The target is an acyl carrier protein from *Streptomyces*, one of the small helical proteins that carry growing acyl chains during biosynthesis.

Target sequence: MRAEAAATIRAFLARRFPDETVEDGQDIFATGLATSLFTMELVRFVERTFGFEVPDRELQMSSFRSIDAMADLVVRMDTASATG

The binder is an antibody Fv, a heavy-chain variable domain (H:) paired with a light-chain variable domain (L:). Residue numbers simply count along each chain as shown.

Starting design: VH: QVQLVQSGGEVKKPGASVKVSCKASGYRSNIAGASWVRQAPGQGLEWMGWIFRLDGETNYEQKFQGRVTMTTDTSTGTAYMELRSLTSDDTAVYYCARATMYYLGGKPGVLIRVWGQGTTVTVSS VL: DIQLTQSPDSLAVSLGERATINCKSSQSLYHEFLGTNLLAWYQQKPGQPPKLLIYWASTRESGVPDRFSGSGSGTDFTLTISSLQAEDVAVYYCQQSYSSTATFGGGTKVDIK

Every structure and every binding outcome described here is computed, not measured at the bench.

In the starting model, the heavy chain covers most of the site. In CDR-H2, H:Arg53 forms a salt bridge with target Glu53, while H:Asp55 and H:Glu57 pair with target Arg48, and H:Asp55 also reaches target Arg44. H:Phe52 lies against target Glu47 and Arg48. In CDR-H1, H:Ala32 shares a backbone-backbone hydrogen bond with target Gly51. CDR-H3 runs across the middle: H:Arg98 pairs with target Asp78, H:Met101 sits on target Arg48 and Thr49, H:Leu104 sits on target Ala11 and Phe12, and H:Arg113 pairs with target Glu4. The light chain adds L:Phe33 on target Arg15, L:Leu34 on target Thr8, and L:Tyr55 and L:Trp56 around target Glu4. Each trial below changes two residues of the parent, the best design so far.

Trial 1 combines H:Tyr103Trp in CDR-H3 with L:Leu34Ile in CDR-L1. The pair is predicted to bind worse than the starting design, which remains the parent. In the parent, H:Tyr103 hydrogen-bonds to target Arg48 and lies against it, and L:Leu34 touches target Thr8. The variant's pose is too uncertain to read new contacts from. One possible reason is that tryptophan lacks the tyrosine hydroxyl, though the isoleucine change could also contribute.

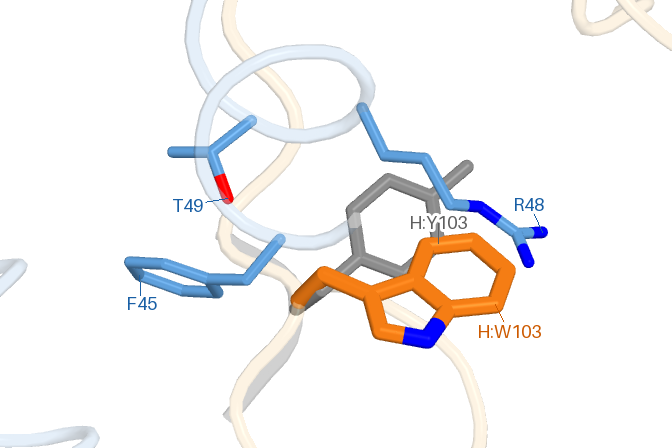
Close-up of H:Tyr103Trp near target Phe45, Arg48 and Thr49, with the old side chain in gray, the new one in orange and the target residues in blue. These views use one predicted model apiece and draw its polar contacts as dashes; the description keeps to bonds found in a majority of the models.

Trial 2 makes the substitutions H:Asp55Asn in CDR-H2 and H:Leu104Trp in CDR-H3. Predicted binding is weaker, and the parent stays the same. H:Asp55 starts out in salt bridges with target Arg44 and Arg48, and H:Leu104 rests on target Ala11 and Phe12. The model gives no dependable placement for either replacement. Asparagine has no charge to offer two arginines, which may account for part of the loss; the larger tryptophan may matter too.

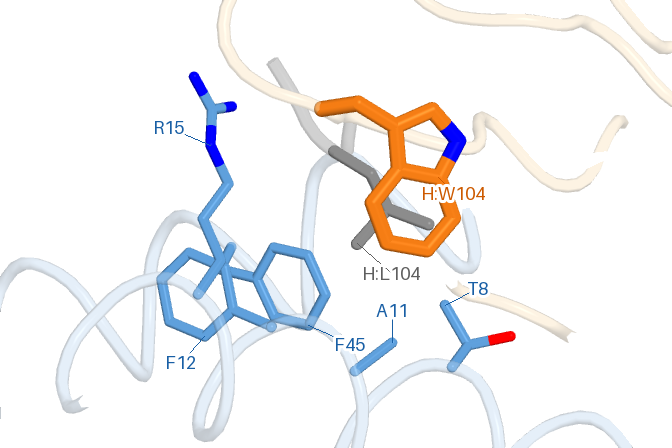
Close-up of H:Leu104Trp with target Thr8, Ala11, Phe12, Arg15 and Phe45.

Trial 3 pairs H:Arg53Asn in CDR-H2 with another change at the same CDR-H3 position, H:Leu104Tyr. Together they are expected to reduce affinity, so the parent is kept. H:Arg53 holds a salt bridge with target Glu53, and H:Leu104 covers target Ala11 and Phe12. The new contacts cannot be read with confidence. Asparagine cannot replace the arginine's positive charge, a plausible cost, but the tyrosine's share is not separated.

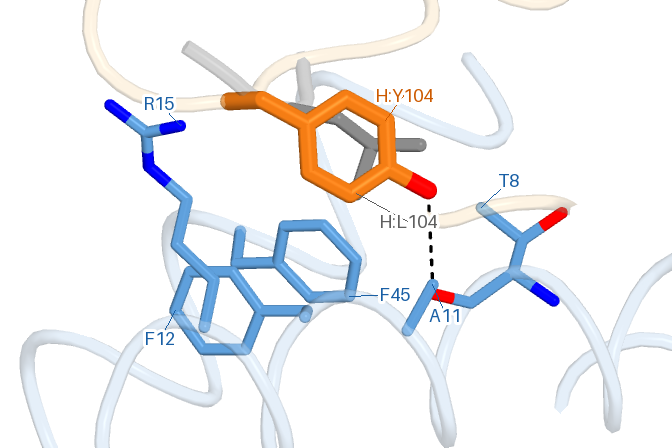
Close-up of H:Leu104Tyr with target Thr8, Ala11, Phe12, Arg15 and Phe45.

Trial 4 introduces H:Gly33Arg in CDR-H1 and L:Leu34Gln in CDR-L1. This combination is predicted to be damaging, and the starting design is still the parent. H:Gly33 makes no lasting contact with the target, while L:Leu34 touches target Thr8. No trustworthy variant pose is available. A likely difficulty is size: arginine puts a long, charged side chain where glycine has none. Whether the glutamine also hurts is left open.

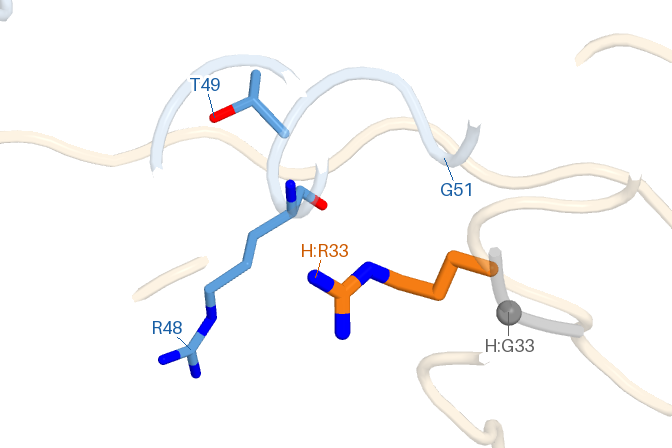
Close-up of H:Gly33Arg, laid onto the earlier design's pose, near target Arg48, Thr49 and Gly51.

Trial 5 tests H:Met101Glu in CDR-H3 and L:Tyr55Asn in the light-chain framework, next to CDR-L2. The double variant is predicted to bind worse than the parent, which does not change. H:Met101 lies on target Arg48 and Thr49 and is tied to Thr49 through backbone hydrogen bonds; L:Tyr55 lies against target Glu4. The variant's own contacts remain unclear. Both substitutions give up nonpolar or aromatic surface, which could weaken packing at either place.

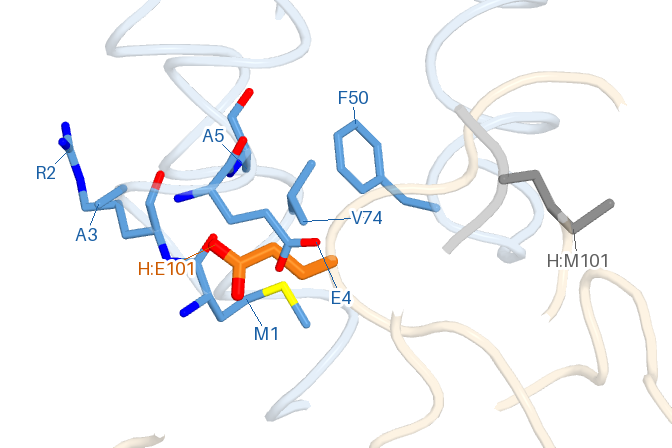
Close-up of H:Met101Glu, laid onto the earlier design's pose, with nearby target residues including Met1, Glu4, Phe50 and Val74.

Trial 6 brings together H:Ala99Val in CDR-H3 and L:Phe33Asp in CDR-L1. The result is predicted to be strongly advantageous, far better than the parent, and both substitutions are carried forward. H:Ala99 only grazes target Thr49 and Phe50, and valine does little more, adding a light touch on Gly51. The clearer difference is in the light chain: L:Phe33 rests on target Arg15, whereas L:Asp33 keeps that contact and adds a salt bridge. Opposite charge probably suits this arginine better than a ring, though the trial does not isolate the aspartate from the valine.

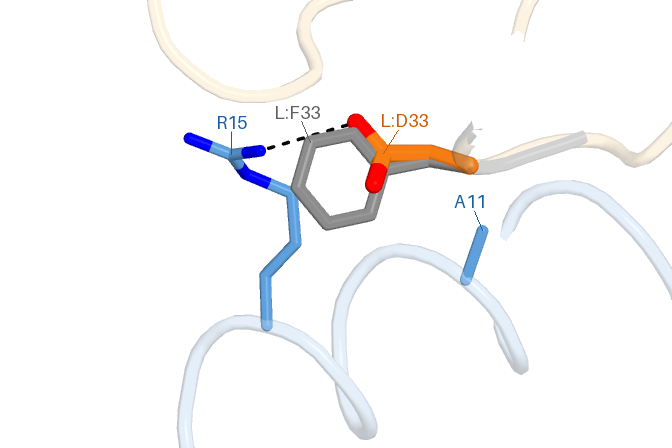
Close-up of L:Phe33Asp with target Ala11 and Arg15.

Trial 7 applies H:Ser29Phe and H:Ala32Pro, both in CDR-H1, to the new parent. Predicted binding is much weaker, and neither change is kept. H:Ser29 had a hydrogen bond to the backbone of target Glu53; H:Phe29 instead lies on target Met77, Ala80 and Ser81. H:Pro32 still covers target Gly51 and Phe52 but loses the backbone hydrogen bond to Gly51. H:Arg98 gains a hydrogen bond to the backbone of target Phe50. The two lost hydrogen bonds may outweigh the added contacts, but they do not clearly explain so large a drop.

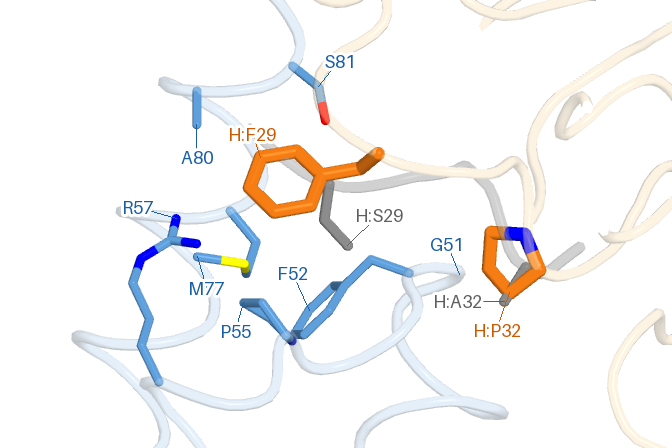
Close-up of H:Ser29Phe and H:Ala32Pro with target Gly51, Phe52, Met77, Ala80 and Ser81 among the residues drawn.

Trial 8 returns to H:Ala32Pro, now alongside H:Gly56Asn in CDR-H2. Again the pair is predicted to be severely damaging, leaving the parent from trial 6 in place. H:Ala32 holds its backbone hydrogen bond with target Gly51 and lies on Gly51 and Phe52; H:Gly56 has no steady target contact. The variant's pose is not reliable. Proline's rigid backbone could disturb the loop, but asparagine is also present, so the cause stays open.

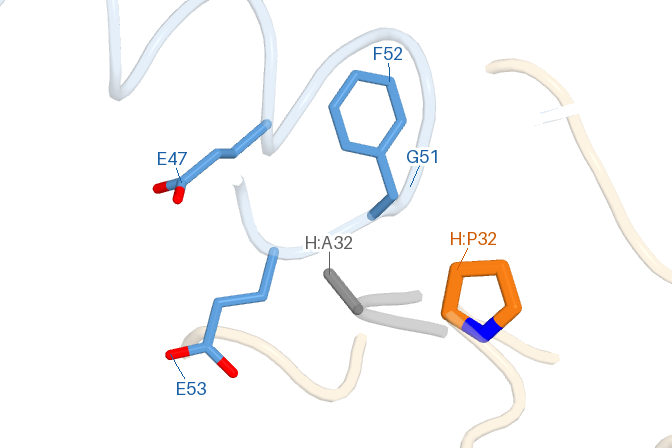
Close-up of H:Ala32Pro with target Glu47, Gly51, Phe52 and Glu53.

Trial 9 changes two heavy-chain tyrosines to acids: H:Tyr27Glu in CDR-H1 and H:Tyr102Asp in CDR-H3. The variant is predicted to bind far worse, and the parent stands. H:Tyr27 lies against target Asp78, while H:Tyr102 hydrogen-bonds to target Glu4. New contacts cannot be assigned. Each substitution places a negative charge near an acidic target residue, so repulsion is a reasonable explanation, without showing which site matters more.

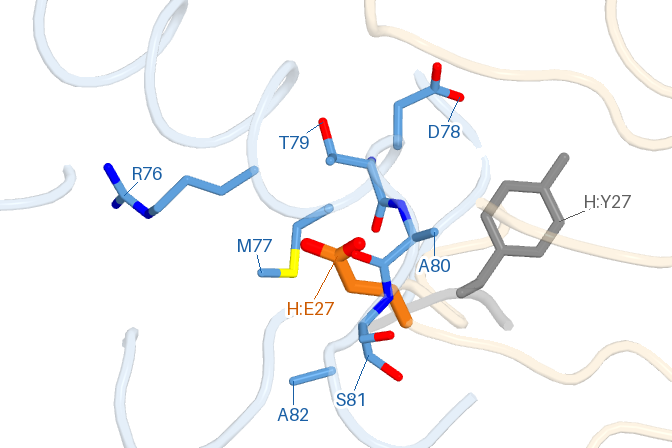
Close-up of H:Tyr27Glu, laid onto the earlier design's pose, with target Met77, Asp78, Ala80 and Ser81 among the residues drawn.

Trial 10 makes H:Arg98Ser in CDR-H3 and L:Tyr55Phe in the light-chain framework. A large loss of affinity is expected, and the parent is unchanged. H:Arg98 pairs with target Asp78, but H:Ser98 has no lasting target contact. L:Tyr55 hydrogen-bonds to the backbone of target Met1 and lies on Glu4; L:Phe55 keeps only the contact with Glu4. The variant therefore loses a salt bridge and a hydrogen bond, either or both of which may be responsible.

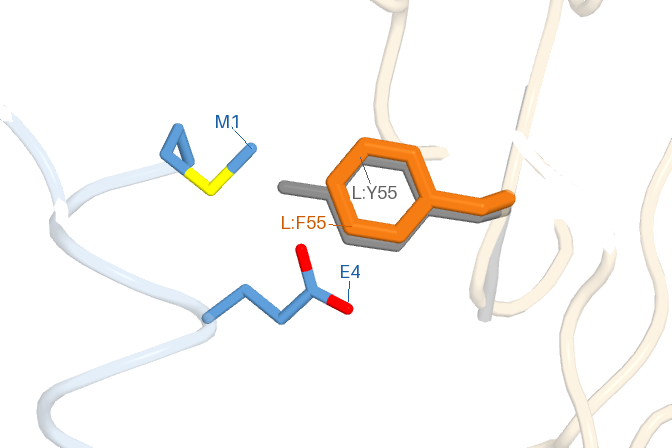
Close-up of L:Tyr55Phe with target Met1 and Glu4.

Trial 11 puts H:Arg53Pro in CDR-H2 together with H:Gly105Asn in CDR-H3. Compared with the parent, predicted binding is far weaker, so both are dropped. H:Arg53 forms the salt bridge with target Glu53, and H:Gly105 makes only slight contact with target Arg15. The variant's placement is uncertain. Proline cannot supply the positive charge that faces Glu53, a likely part of the problem, although the asparagine is not ruled out.

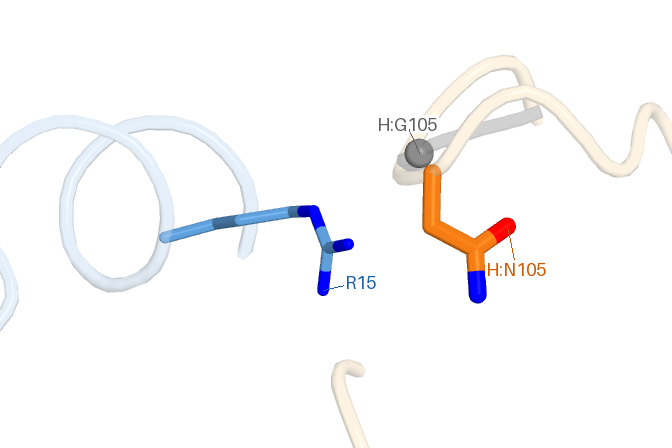
Close-up of H:Gly105Asn with target Arg15.

Trial 12 combines H:Ala32Pro in CDR-H1 with H:Phe52Gln in CDR-H2. This time the variant is predicted to bind better, and it becomes the parent. H:Pro32 keeps its contact with target Gly51 and Phe52 while losing the backbone hydrogen bond. H:Phe52 had rested on target Glu47 and Arg48; H:Gln52 stays on Arg48 and hydrogen-bonds to its backbone. H:Val2 now touches target Ser81, and H:Leu54 gains contact with Arg48. A polar side chain may suit this charged patch better than phenylalanine. Since H:Pro32 accompanied large predicted losses in trials 7 and 8, its effect appears to depend on its partners.

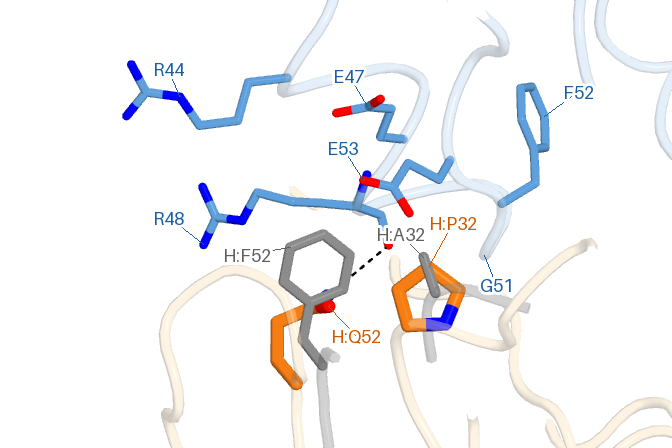
Close-up of H:Ala32Pro and H:Phe52Gln with target Arg44, Glu47, Arg48, Gly51, Phe52 and Glu53.

Trial 13 tests L:Asp33Glu in CDR-L1 and L:Trp56Leu in CDR-L2. The double substitution is predicted to be highly damaging; the parent from trial 12 remains. L:Asp33 forms a salt bridge with target Arg15, and L:Trp56 lies on target Glu4 and Ala7. No confident contacts can be given for the replacements. Glutamate keeps the charge but is longer, while leucine gives up tryptophan's broad aromatic surface; either difference could matter.

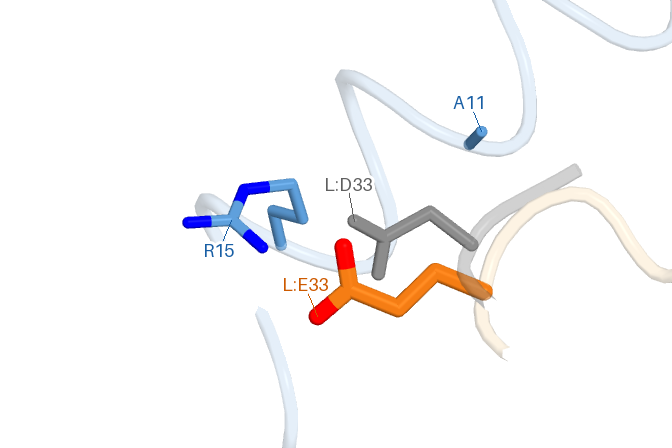
Close-up of L:Asp33Glu, laid onto the earlier design's pose, with target Ala11 and Arg15.

Trial 14 makes H:Leu54Gly in CDR-H2 and H:Leu104Asp in CDR-H3. It is predicted to bind far worse than the parent, which is retained. H:Leu54 covers target Glu47 and Arg48. H:Leu104 lies among target Ala11, Phe12, Arg15 and Phe45, and its backbone hydrogen-bonds to Arg15. The variant's contacts are unresolved. Both leucines lose their nonpolar side chains, and a charged aspartate is probably a poor fit beside Phe12 and Phe45.

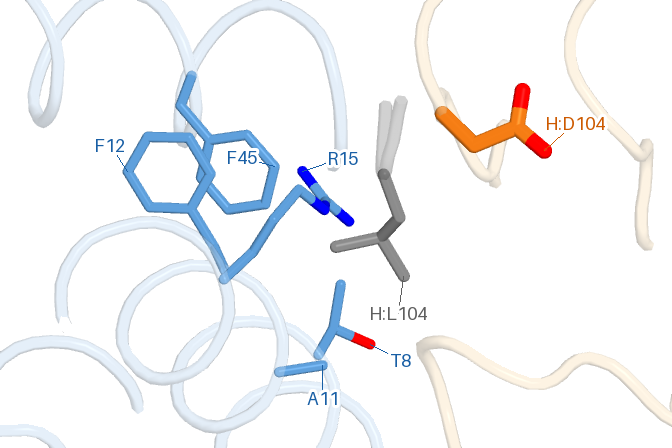
Close-up of H:Leu104Asp with target Thr8, Ala11, Phe12, Arg15 and Phe45.

Trial 15 pairs H:Gly56Asn in CDR-H2 with L:Thr59Ser in CDR-L2. The pair is expected to enhance affinity, and the parent now takes on both. Neither position has a steady target contact before or after the change. The only recorded gain is nearby, where H:Asp55 now also lies against target Arg48. That contact may help, but it does not fully explain the improvement, and the two substitutions are not separated.

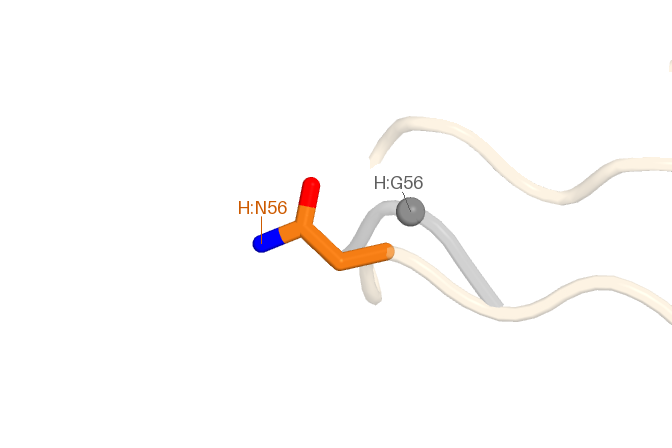
Close-up of H:Gly56Asn, with no target residue near enough to be drawn.

Trial 16 makes L:Asp33Phe, restoring the starting residue in CDR-L1, along with L:Tyr55His in the framework. Predicted binding falls sharply, and the parent is unaltered. L:Phe33 still lies on target Arg15 but lacks the salt bridge, and L:His55 keeps contact with target Glu4 but not the hydrogen bond to the backbone of Met1. H:Tyr102 gains contact with target Thr8 and L:Leu34 with Ala11, while H:Leu104 loses contact with Arg15. The lost polar interactions may cost more than the new packing returns.

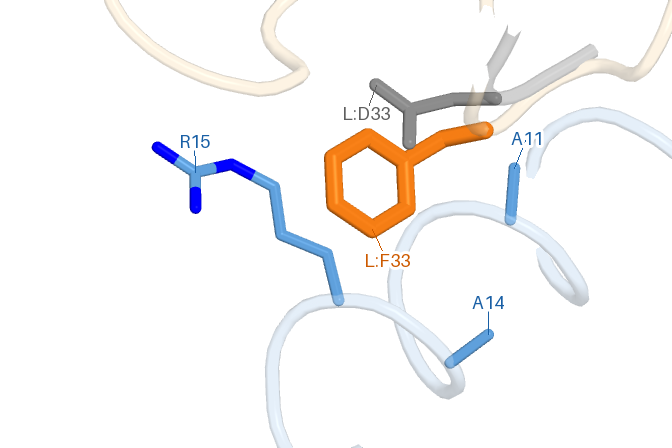
Close-up of L:Asp33Phe with target Ala11, Ala14 and Arg15.

Trial 17 joins H:Arg113Lys in CDR-H3 to L:Asp33Gly in CDR-L1. The model expects a much lower affinity, so the parent from trial 15 is kept. H:Arg113 pairs with target Glu4, and L:Asp33 pairs with target Arg15. The variant has no dependable pose. Lysine preserves the positive charge, but glycine removes the acidic side chain altogether, making the lost Arg15 salt bridge a likely contributor.

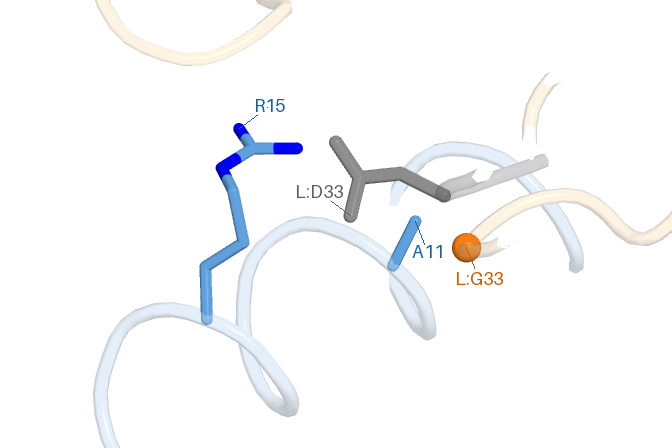
Close-up of L:Asp33Gly with target Ala11 and Arg15.

The best design overall is therefore the variant from trial 15, predicted to bind far better than the starting design. It carries H:Ala32Pro, H:Phe52Gln, H:Gly56Asn, H:Ala99Val, L:Phe33Asp and L:Thr59Ser.

Best design: VH: QVQLVQSGGEVKKPGASVKVSCKASGYRSNIPGASWVRQAPGQGLEWMGWIQRLDNETNYEQKFQGRVTMTTDTSTGTAYMELRSLTSDDTAVYYCARVTMYYLGGKPGVLIRVWGQGTTVTVSS VL: DIQLTQSPDSLAVSLGERATINCKSSQSLYHEDLGTNLLAWYQQKPGQPPKLLIYWASSRESGVPDRFSGSGSGTDFTLTISSLQAEDVAVYYCQQSYSSTATFGGGTKVDIK

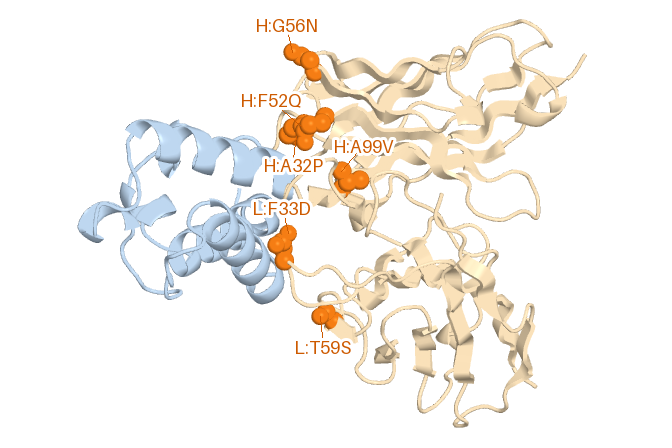
The whole final complex, with the target in pale blue, the binder in pale orange and the side chains that differ from the start as orange spheres.

What this target wants, according to the predictions, is a binder that matches its charges and fills the nonpolar ground between them. Target Arg15 favors an acid at L:33: aspartate arrives with a large predicted gain, while glutamate, phenylalanine and glycine there all accompany large losses, each with a second substitution. Target Arg44 and Arg48 favor keeping the acid at H:55, and target Glu53 favors arginine at H:53, where asparagine and proline both fare worse in pairs. Arginine at H:113 faces target Glu4, and the one trial with lysine there does poorly, though L:33 changes too.

Between these charges, H:104 favors leucine over target Ala11, Phe12 and Phe45; tryptophan, tyrosine and aspartate all appear in weaker variants. Leucine at H:54 and methionine at H:101 also look worth keeping. Tyrosine at L:55 offers both a ring near Glu4 and a hydrogen bond to the Met1 backbone, and asparagine, phenylalanine and histidine all accompany losses. Over Arg48, glutamine at H:52 seems preferable to phenylalanine, though it was tested only with H:Pro32.

The predictions advise against adding acids beside target Glu4 or Asp78, losing charge partners, or putting bulk at H:33. They also urge caution about judging a residue alone: H:Pro32 and H:Asn56 fare badly together in trial 8, yet both belong to the best design. Because every trial changes two residues, these remain working preferences, best tested one substitution at a time.